The target was a guanylate kinase/L-type calcium channel beta subunit domain-containing protein from Oscillospiraceae.

Target sequence: MKNIYLLAGPSGSGKSSVAHELTKRYGLKEVWSYTERPPRYDGEPGHIFVTPEQFDAAGKMCAFTLYDGYRYGVPESAIEENDIYVIDPAGIRYMWERYSGSKEVVVIAIYAPQEERAERMLERGDTPEAVKERLHFDVKEFENLHIMADAWFSNRNLEETVKAVYAYMMVKERWL

Starting antibody Fv, with heavy (HC) and light (LC) chains each numbered sequentially: VH: DVQLQESGPSLVKPSQTLSLTCSVTGDSIGFYKYSWIRKFPGNRLEYMGYVLFDGSTGYNPSLKSRISITRDTSKNQYYLDLNSVTTEDTATYYCANINRGYWGQGTLVTVSA VL: DIVLTQSPATLSVTPGNSVSLSCRASQSVEPYFHWYQQKSHESPRLLIKFARQSLSGIPSRFSGSGSGTDFTLSINSVETEDFGMYFCQQLSIGHSTFGGGTKLEIK

Predicted structure:
């Protein structure tokens, strides 16, 4: 695709499920962060596991964080080679500052009502206390998402949301 | 082609409610944030408020007691109600999708006895 | 409320010269900051979003810079179609506010 689509939304919005269905249904490629953390087991998904030397050689980072003593990052080449990236608002701001490649950056917000998000987090096994803390944190972290987003979608039904998001992408790519 | 068009009265008496309609063509309003902005004589712009895709709203605190923004997705329209107007509410009123850069042409509303 | 102070209020320029328009915020608003042009009898036109982001359909002679509280709109080689009002807007804190505007006029 000519654009990079940043999928953002608060905890329990289903943004990762939407991203997964986009890759599965339409063959879109998701950005995976590089990390120098060793994989926990062979074939661990979710990252591109590299040596510290490979991490240093990957070039300009458009996303970067330190977690538990290890570097995590997304090189600019990964943005150029992929279509979608699940990201938070701090990551969007970092990427807006750092990315200078060939793609237009398009922000898509995946939203769901707080009550539905809470239900989803409980259903997946989070404690009521963890859910309450996460919802409280998310109010501040995502308060500006409605300013940042180029479009947003209410994820009440995953299949319908995935179809609507892809239709929006086709219009943005000028395929329709 | 996305178009926004304001409609409503050009003259409103003090103490009445100013009611405006924004008609949107080319986009479904259910997917975007829509705003009302006004421009006073002397070129001062004031952001009035917004309605989100889910119907939730945010208002300028100076107007919060008098303003209501609503929508009707079946008509693809959203609305401004401003209660208890005074001559200081005389302005050109715009509807807009700020994030995409789409603005209506504006409608001048005069508040006069 | 976040106050945006635009300067100068009026800027006279000969076509072909370059200019810079200033907007200062009473507190940090980066990156939630836009620039608009408004010509007579027209609606505002979004020129620059999020302080620095260019838009499709906007001439490349327009660019945005600055950070924190101090923002600049630059117009390289002003053309006769560029004369009019220019406004800044913040969207960061509380409700959105606009600057008072800069009038760009022919010298």

All structures and binding outcomes here were predicted by modelling, and none was measured.

## Candidate 1

HC p.Asn99Phe + LC p.Pro31Asp put an aromatic ring in CDR-H3 and an acid in CDR-L1. The starting design had no reliable pose, so the old residues' contacts were unknown. The pair was disfavored by the calculation, and no dependable structure emerged to explain why.

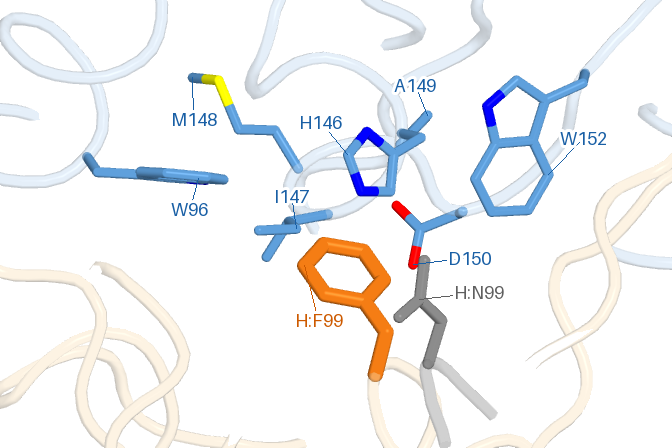
HC p.Asn99Phe is shown with the old side chain in gray, the new in orange, and target residues including Ile147 and Ala149 in blue. Here and below, any dashes link polar atoms that lie close in one sampled model; a bond that most other predictions lack is treated as absent in the text.

## Candidate 2

HC p.Phe31His + HC p.Asn99Asp made a CDR-H1 ring more polar and turned the CDR-H3 amide into an acid. This was a predicted loss against the start, with the placement still uncertain.

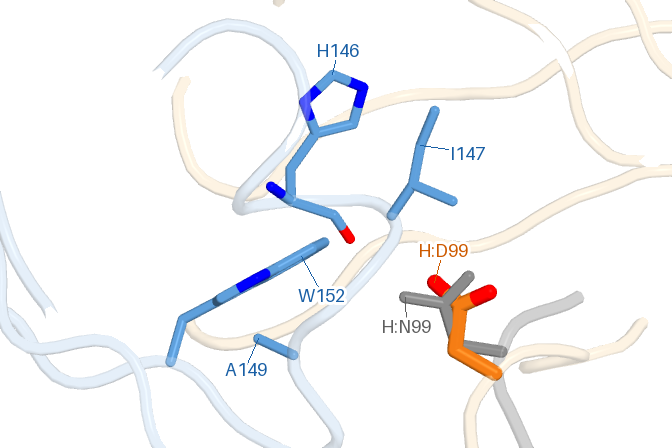
HC p.Asn99Asp is shown with target His146, Ile147, Ala149 and Trp152.

## Candidate 3

HC p.Phe31Asp + LC p.Tyr32Arg traded aromatics in CDR-H1 and CDR-L1 for charges. By the model, this candidate was less likely to bind than the start. It offered no trustworthy contacts to interpret.

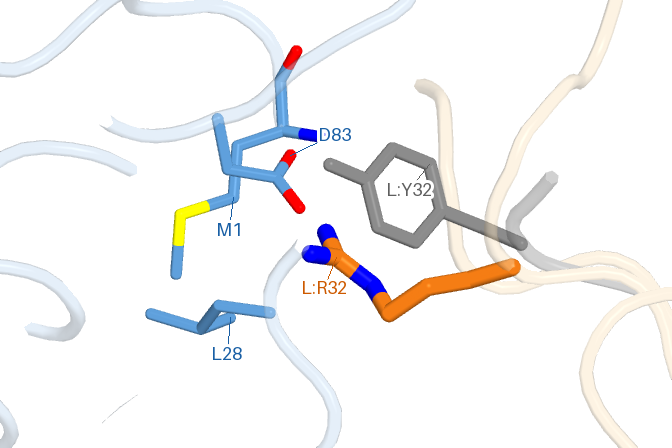
LC p.Tyr32Arg appears with target Met1, Leu28 and Asp83, the old binder overlaid on the new pose.

## Candidate 4

HC p.Tyr50Arg + HC p.Phe53Arg + HC p.Asp54Gly made CDR-H2 less aromatic and considerably more positive. The set was predicted to be harmful, and the docking remained unresolved.

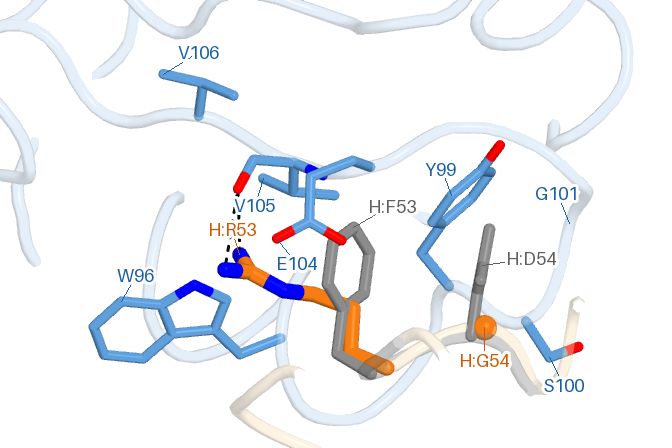
HC p.Phe53Arg + HC p.Asp54Gly appears with target Trp96, Tyr99 and Glu104, the old binder overlaid on the new pose.

## Candidate 5

HC p.Asp54Phe + LC p.Tyr32Asn added a ring to CDR-H2 and removed one from CDR-L1. The calculation favored the start. Neither had a pose firm enough to suggest a cause.

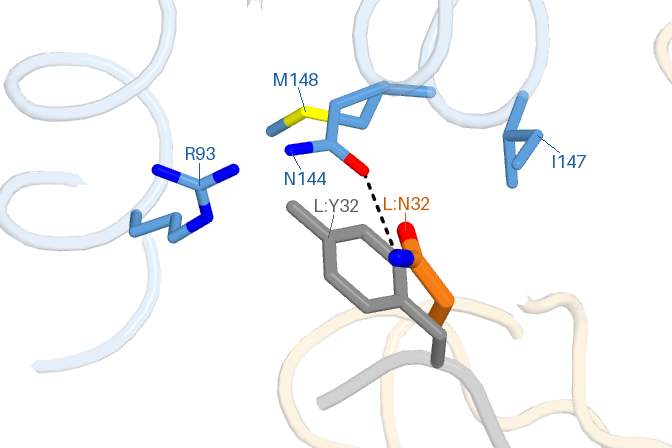
LC p.Tyr32Asn is drawn with target Arg93, Asn144, Ile147 and Met148.

## Candidate 6

HC p.Asp54Ser + LC p.Tyr32Ile gave the same positions a small hydroxyl and a branched hydrocarbon. Another predicted loss followed, again without a settled pose, and the start remained the running best.

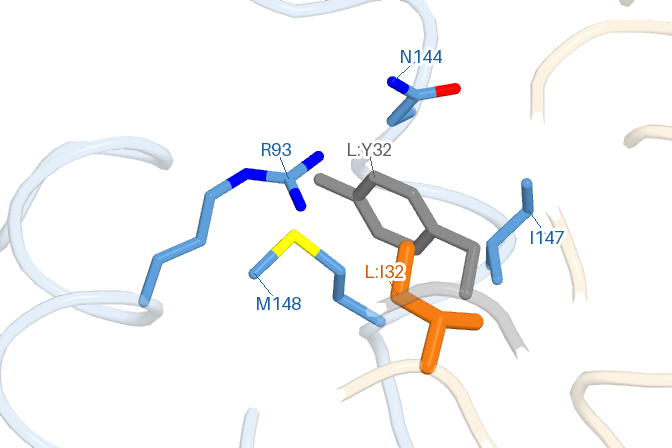
LC p.Tyr32Ile is drawn with target Arg93, Asn144, Ile147 and Met148.

## Candidate 7

HC p.Lys33Thr replaced a long, positive CDR-H1 side chain with a short, neutral one. The edit was predicted to be helpful and became the running best. The antibody now had a credible pose, with HC Thr33 just grazing target His146 and Trp152. Threonine may have been easier to accommodate in this sequence context, but such faint contacts did not explain the gain.

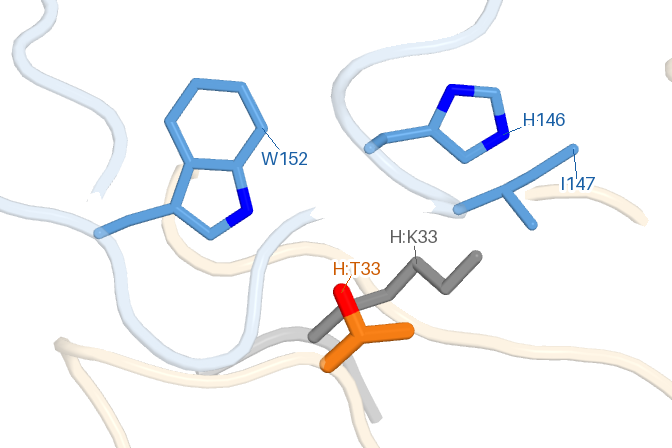
HC p.Lys33Thr is shown with target His146, Ile147 and Trp152.

## Candidate 8

LC p.Phe50Leu removed a CDR-L2 ring that lay against target Trp96 and Ile147. This single edit brought a large predicted loss, and the pose became unreliable. Since leucine is also hydrophobic, the patch probably needed the breadth or flatness of an aromatic ring.

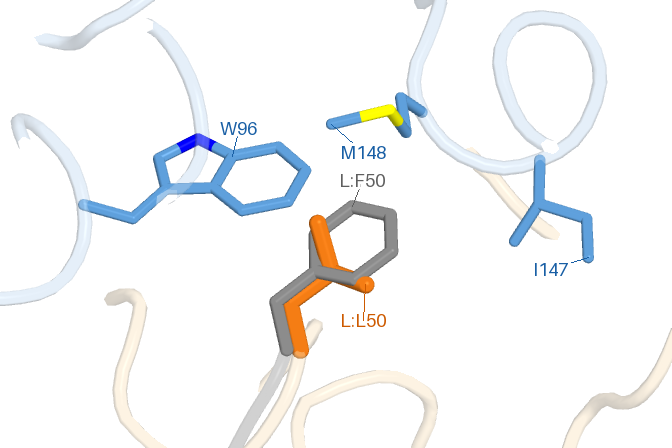
LC p.Phe50Leu is shown with target Trp96, Ile147 and Met148.

## Candidate 9

HC p.Phe31Glu + HC p.Leu52Phe + LC p.Ile93Pro altered three loops. HC Phe31 had rested on target Phe153 and shared a backbone hydrogen bond with Trp152. HC Leu52 in CDR-H2 had met target His146, and LC Ile93 in CDR-L3 had covered target Glu143 and Asn144.

The combination was strongly disfavored by the calculation and could not be placed reliably. Crowding at target His146 or a proline-constrained CDR-L3 was plausible, but no edit was isolated.

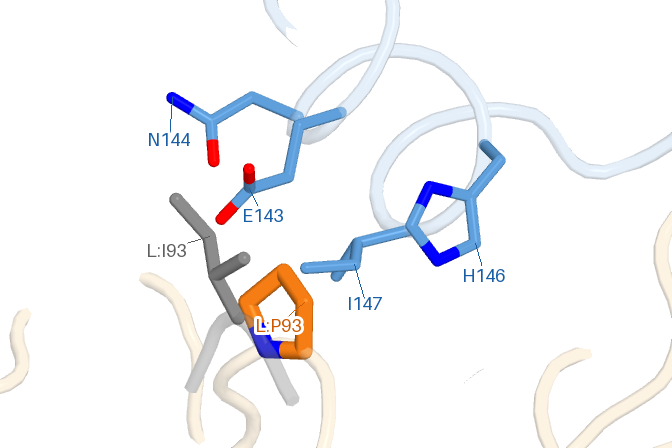
LC p.Ile93Pro appears with target Glu143, Asn144, His146 and Ile147.

## Candidate 10

In LC p.Phe50Trp + LC p.Ser56Asp + LC p.Ser92Asp, the ring against target Trp96 and Ile147 grew, and serines that brushed target Glu104 and Ile147, respectively, became acids. The set was predicted to be harmless but no real help, so it was not kept.

LC Trp50 held both contacts and added target Met148, consistent with an aromatic preference. LC Asp56 formed a salt bridge with target Lys2, LC Asp92 stayed marginal, and LC Tyr32 gained a hydrogen bond to target Arg93. However, LC Glu30 came near the like-charged target Glu97, and LC Gln53 lost its packing against target Trp96. These changes may have cancelled out.

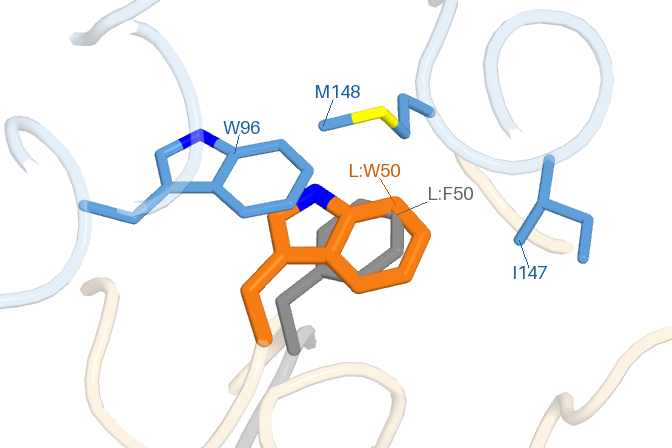
LC p.Phe50Trp appears with target Trp96, Ile147 and Met148.

## Candidate 11

HC p.Asp54Thr + HC p.Asn99Ile replaced an aspartate with no lasting target contact and an asparagine that hydrogen-bonded to the backbone of target Ile147. By the model, the result was far less likely to bind, and its pose was uncertain. Isoleucine's side chain cannot make that bond, which made it the likelier culprit, though it was not tested alone.

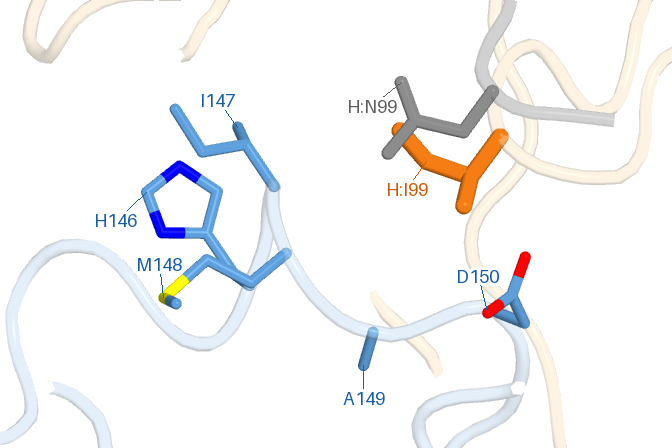
HC p.Asn99Ile is drawn with target residues His146 through Asp150.

## Candidate 12

HC p.Phe31Lys + HC p.Thr33Lys put two positive charges in CDR-H1, where the phenylalanine had engaged target Trp152 and Phe153 and the threonine had skimmed target His146 and Trp152. The pair was predicted to destabilize the complex and was dropped.

HC Lys31 nevertheless kept the backbone bond and the packing, HC Lys33 lightly met target His146 and Ile147, and LC Tyr32 gained a hydrogen bond to target Arg93. The contacts did not account for the loss.

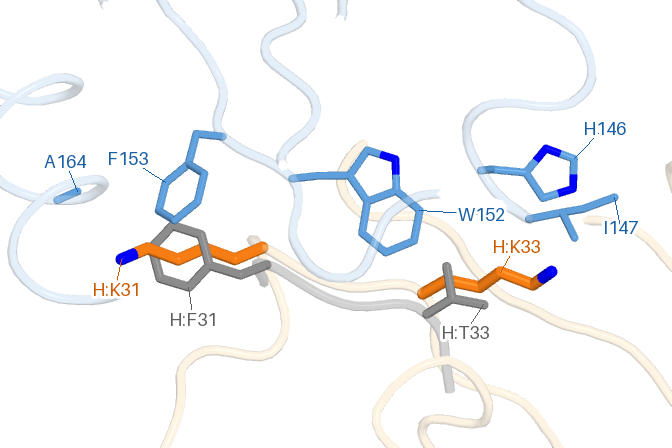
HC p.Phe31Lys + HC p.Thr33Lys is drawn with target His146, Ile147, Trp152 and Phe153.

## Candidate 13

HC p.Leu52Val + LC p.Gln53Asn shortened side chains in CDR-H2 and CDR-L2 that leaned on target His146 and Trp96, respectively. The predicted loss was large, and no convincing pose survived. Both edits preserved chemical character, so reach or shape probably mattered at one or both sites.

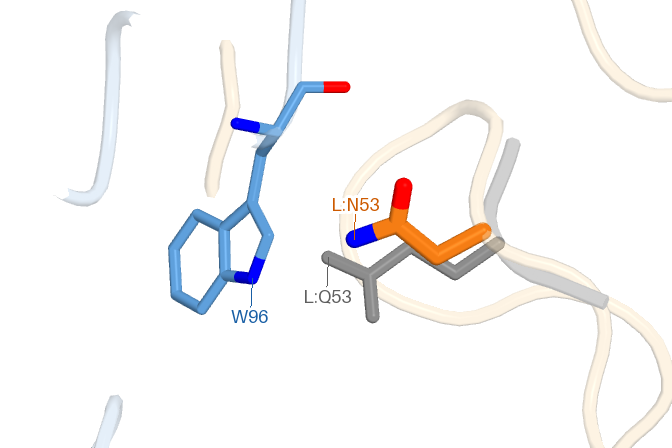
LC p.Gln53Asn is shown with target Trp96.

## Candidate 14

Next came HC p.Ile29Tyr + HC p.Phe31Glu + HC p.Leu52Asn. HC Ile29 in CDR-H1 had no consistent target partner, HC Phe31 had contacted target Trp152 and Phe153, and HC Leu52 had sat against target His146. The calculation strongly favored the trio, which became the running best.

HC Tyr29 lay on a target helix at Ala167, Tyr168 and Val171. HC Glu31 retained the backbone bond to target Trp152 and added a hydrogen bond to Tyr111, while HC Asn52 only grazed target His146. Elsewhere, HC Arg100 replaced HC Tyr32 against target Asp150, and framework LC Lys49 gained a salt bridge to target Glu104 and a hydrogen bond to the Val105 backbone.

Covering a hydrophobic helix face while adding polar bonds plausibly explained the gain, though no single edit could be credited. HC Glu31 had also been in candidate 9, so the accompanying edits evidently mattered.

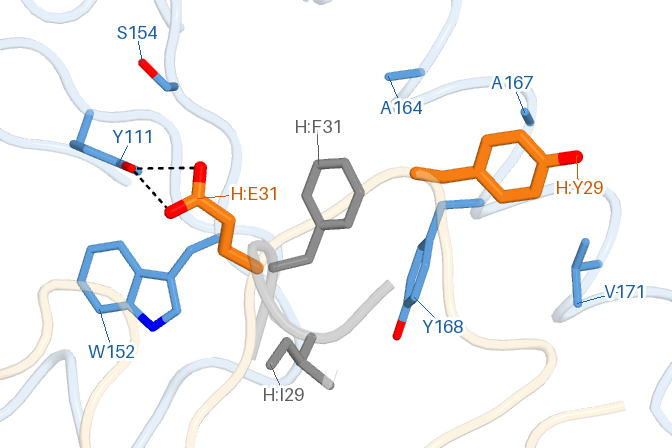
HC p.Phe31Glu + HC p.Ile29Tyr is shown with target Tyr111, Trp152, Ala167, Tyr168 and Val171.

## Candidate 15

HC p.Thr33Lys + LC p.Pro31Ala restored lysine where threonine had brushed target His146, and removed a CDR-L1 proline nestled against target Arg93 and Trp96. This was a predicted gain, and both edits were carried forward.

HC Lys33 hydrogen-bonded to target His146, while LC Ala31 kept only slight contact with target Trp96. LC Arg52 gained a bond to that tryptophan's backbone and LC Lys49 settled against target Glu104, although LC Phe50 lost target Ile147. Removing proline may have let the light chain reseat. Lysine at HC position 33 had been on the losing side in candidates 7 and 12, so either its value depended on its neighbors or the alanine outweighed its cost.

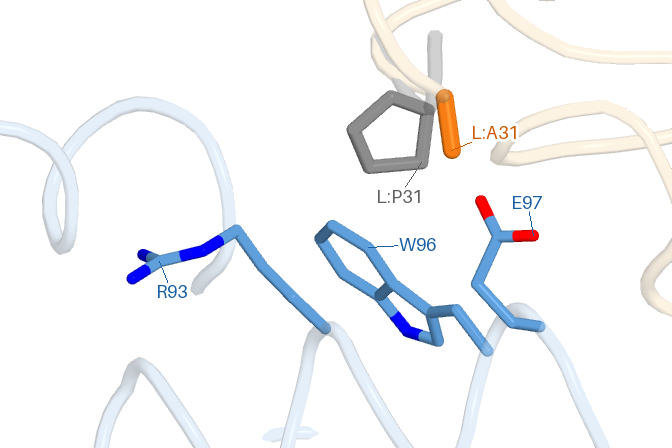
LC p.Pro31Ala appears with target Arg93, Trp96 and Glu97.

## Candidate 16

HC p.Phe53Leu + LC p.Arg52Lys + LC p.Leu55Phe changed CDR-H2 and CDR-L2. The phenylalanine had pressed against target Tyr111 and Trp152, the arginine had hydrogen-bonded to the backbone of target Trp96 and Glu97, and the leucine had scarcely reached target Glu104.

The set was predicted to be very harmful and left no reliable pose. Losing the ring or arginine's several hydrogen-bond donors could have been responsible, but the effects were not separable.

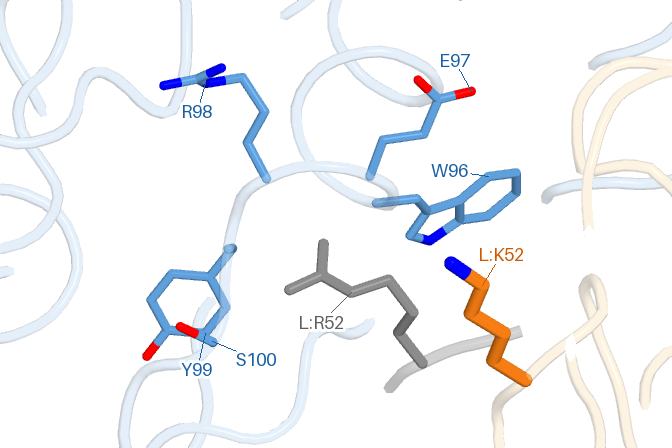
LC p.Arg52Lys is drawn with target residues Trp96 through Ser100.

## Candidate 17

HC p.Tyr50Leu + LC p.Phe50Leu + LC p.Ser54Arg removed two rings and added a charge. HC Tyr50 had lightly touched target His146, LC Phe50 had lain on target Trp96 and Met148, and LC Ser54 had skirted target Gly101, Lys103 and Glu104.

These edits were predicted to destabilize the complex severely, and the placement became doubtful. LC p.Phe50Leu was the natural suspect, given candidate 8, although the others may have contributed.

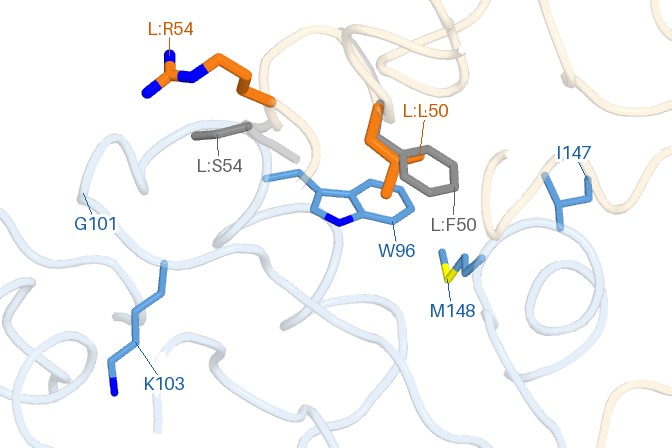
LC p.Phe50Leu + LC p.Ser54Arg appears with target Trp96, Gly101, Lys103 and Met148, the variant overlaid on the earlier design's pose.

## The final design

Candidate 15 was the overall best, with a confidently modelled interface, and by the model it was far more likely to bind than the start. Its net change was HC p.Ile29Tyr + HC p.Phe31Glu + HC p.Leu52Asn + LC p.Pro31Ala.

Final sequence: VH: DVQLQESGPSLVKPSQTLSLTCSVTGDSYGEYKYSWIRKFPGNRLEYMGYVNFDGSTGYNPSLKSRISITRDTSKNQYYLDLNSVTTEDTATYYCANINRGYWGQGTLVTVSA VL: DIVLTQSPATLSVTPGNSVSLSCRASQSVEAYFHWYQQKSHESPRLLIKFARQSLSGIPSRFSGSGSGTDFTLSINSVETEDFGMYFCQQLSIGHSTFGGGTKLEIK

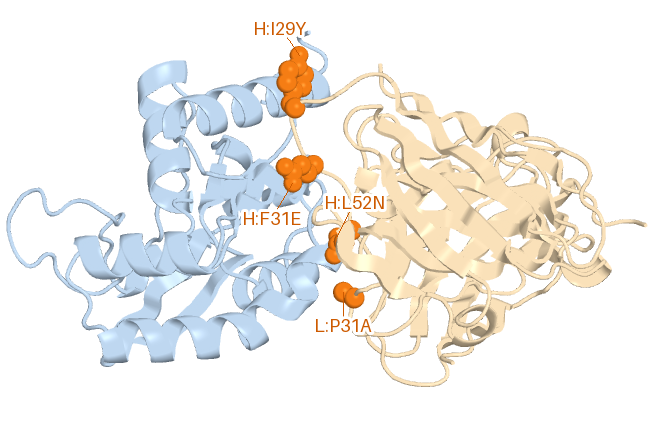
The whole final complex is shown with the target pale blue, the binder pale orange, and side chains differing from the start as orange spheres.

The predictions favored aromatic side chains over three target patches: HC Tyr29 and HC Tyr32 around Tyr168, HC Phe53 on Tyr111 and Trp152, and LC Tyr32 and LC Phe50 on Trp96 and Met148. The evidence was most direct for LC Phe50. LC Gln53 added packing against target Trp96 and Val105, as did LC Ile93 against target Asn144.

Around those patches, the favored design used polar partners. HC Asn99 and LC Arg52 bonded to target backbone, HC Glu31 to target Tyr111 and Trp152, HC Lys33 to target His146, and LC Ser56 to target Asn3 and Glu104. Positive side chains met the target's acids, with LC Lys49 bridging Glu104 and Asp150, and HC Arg100 resting against Asp150.

The predictions argued against leucine at LC position 50. Less directly, since those edits came in groups, they also argued against removing other interface rings, making HC position 99 hydrophobic, or assuming that arginine-to-lysine and glutamine-to-asparagine swaps beside target Trp96 would be harmless.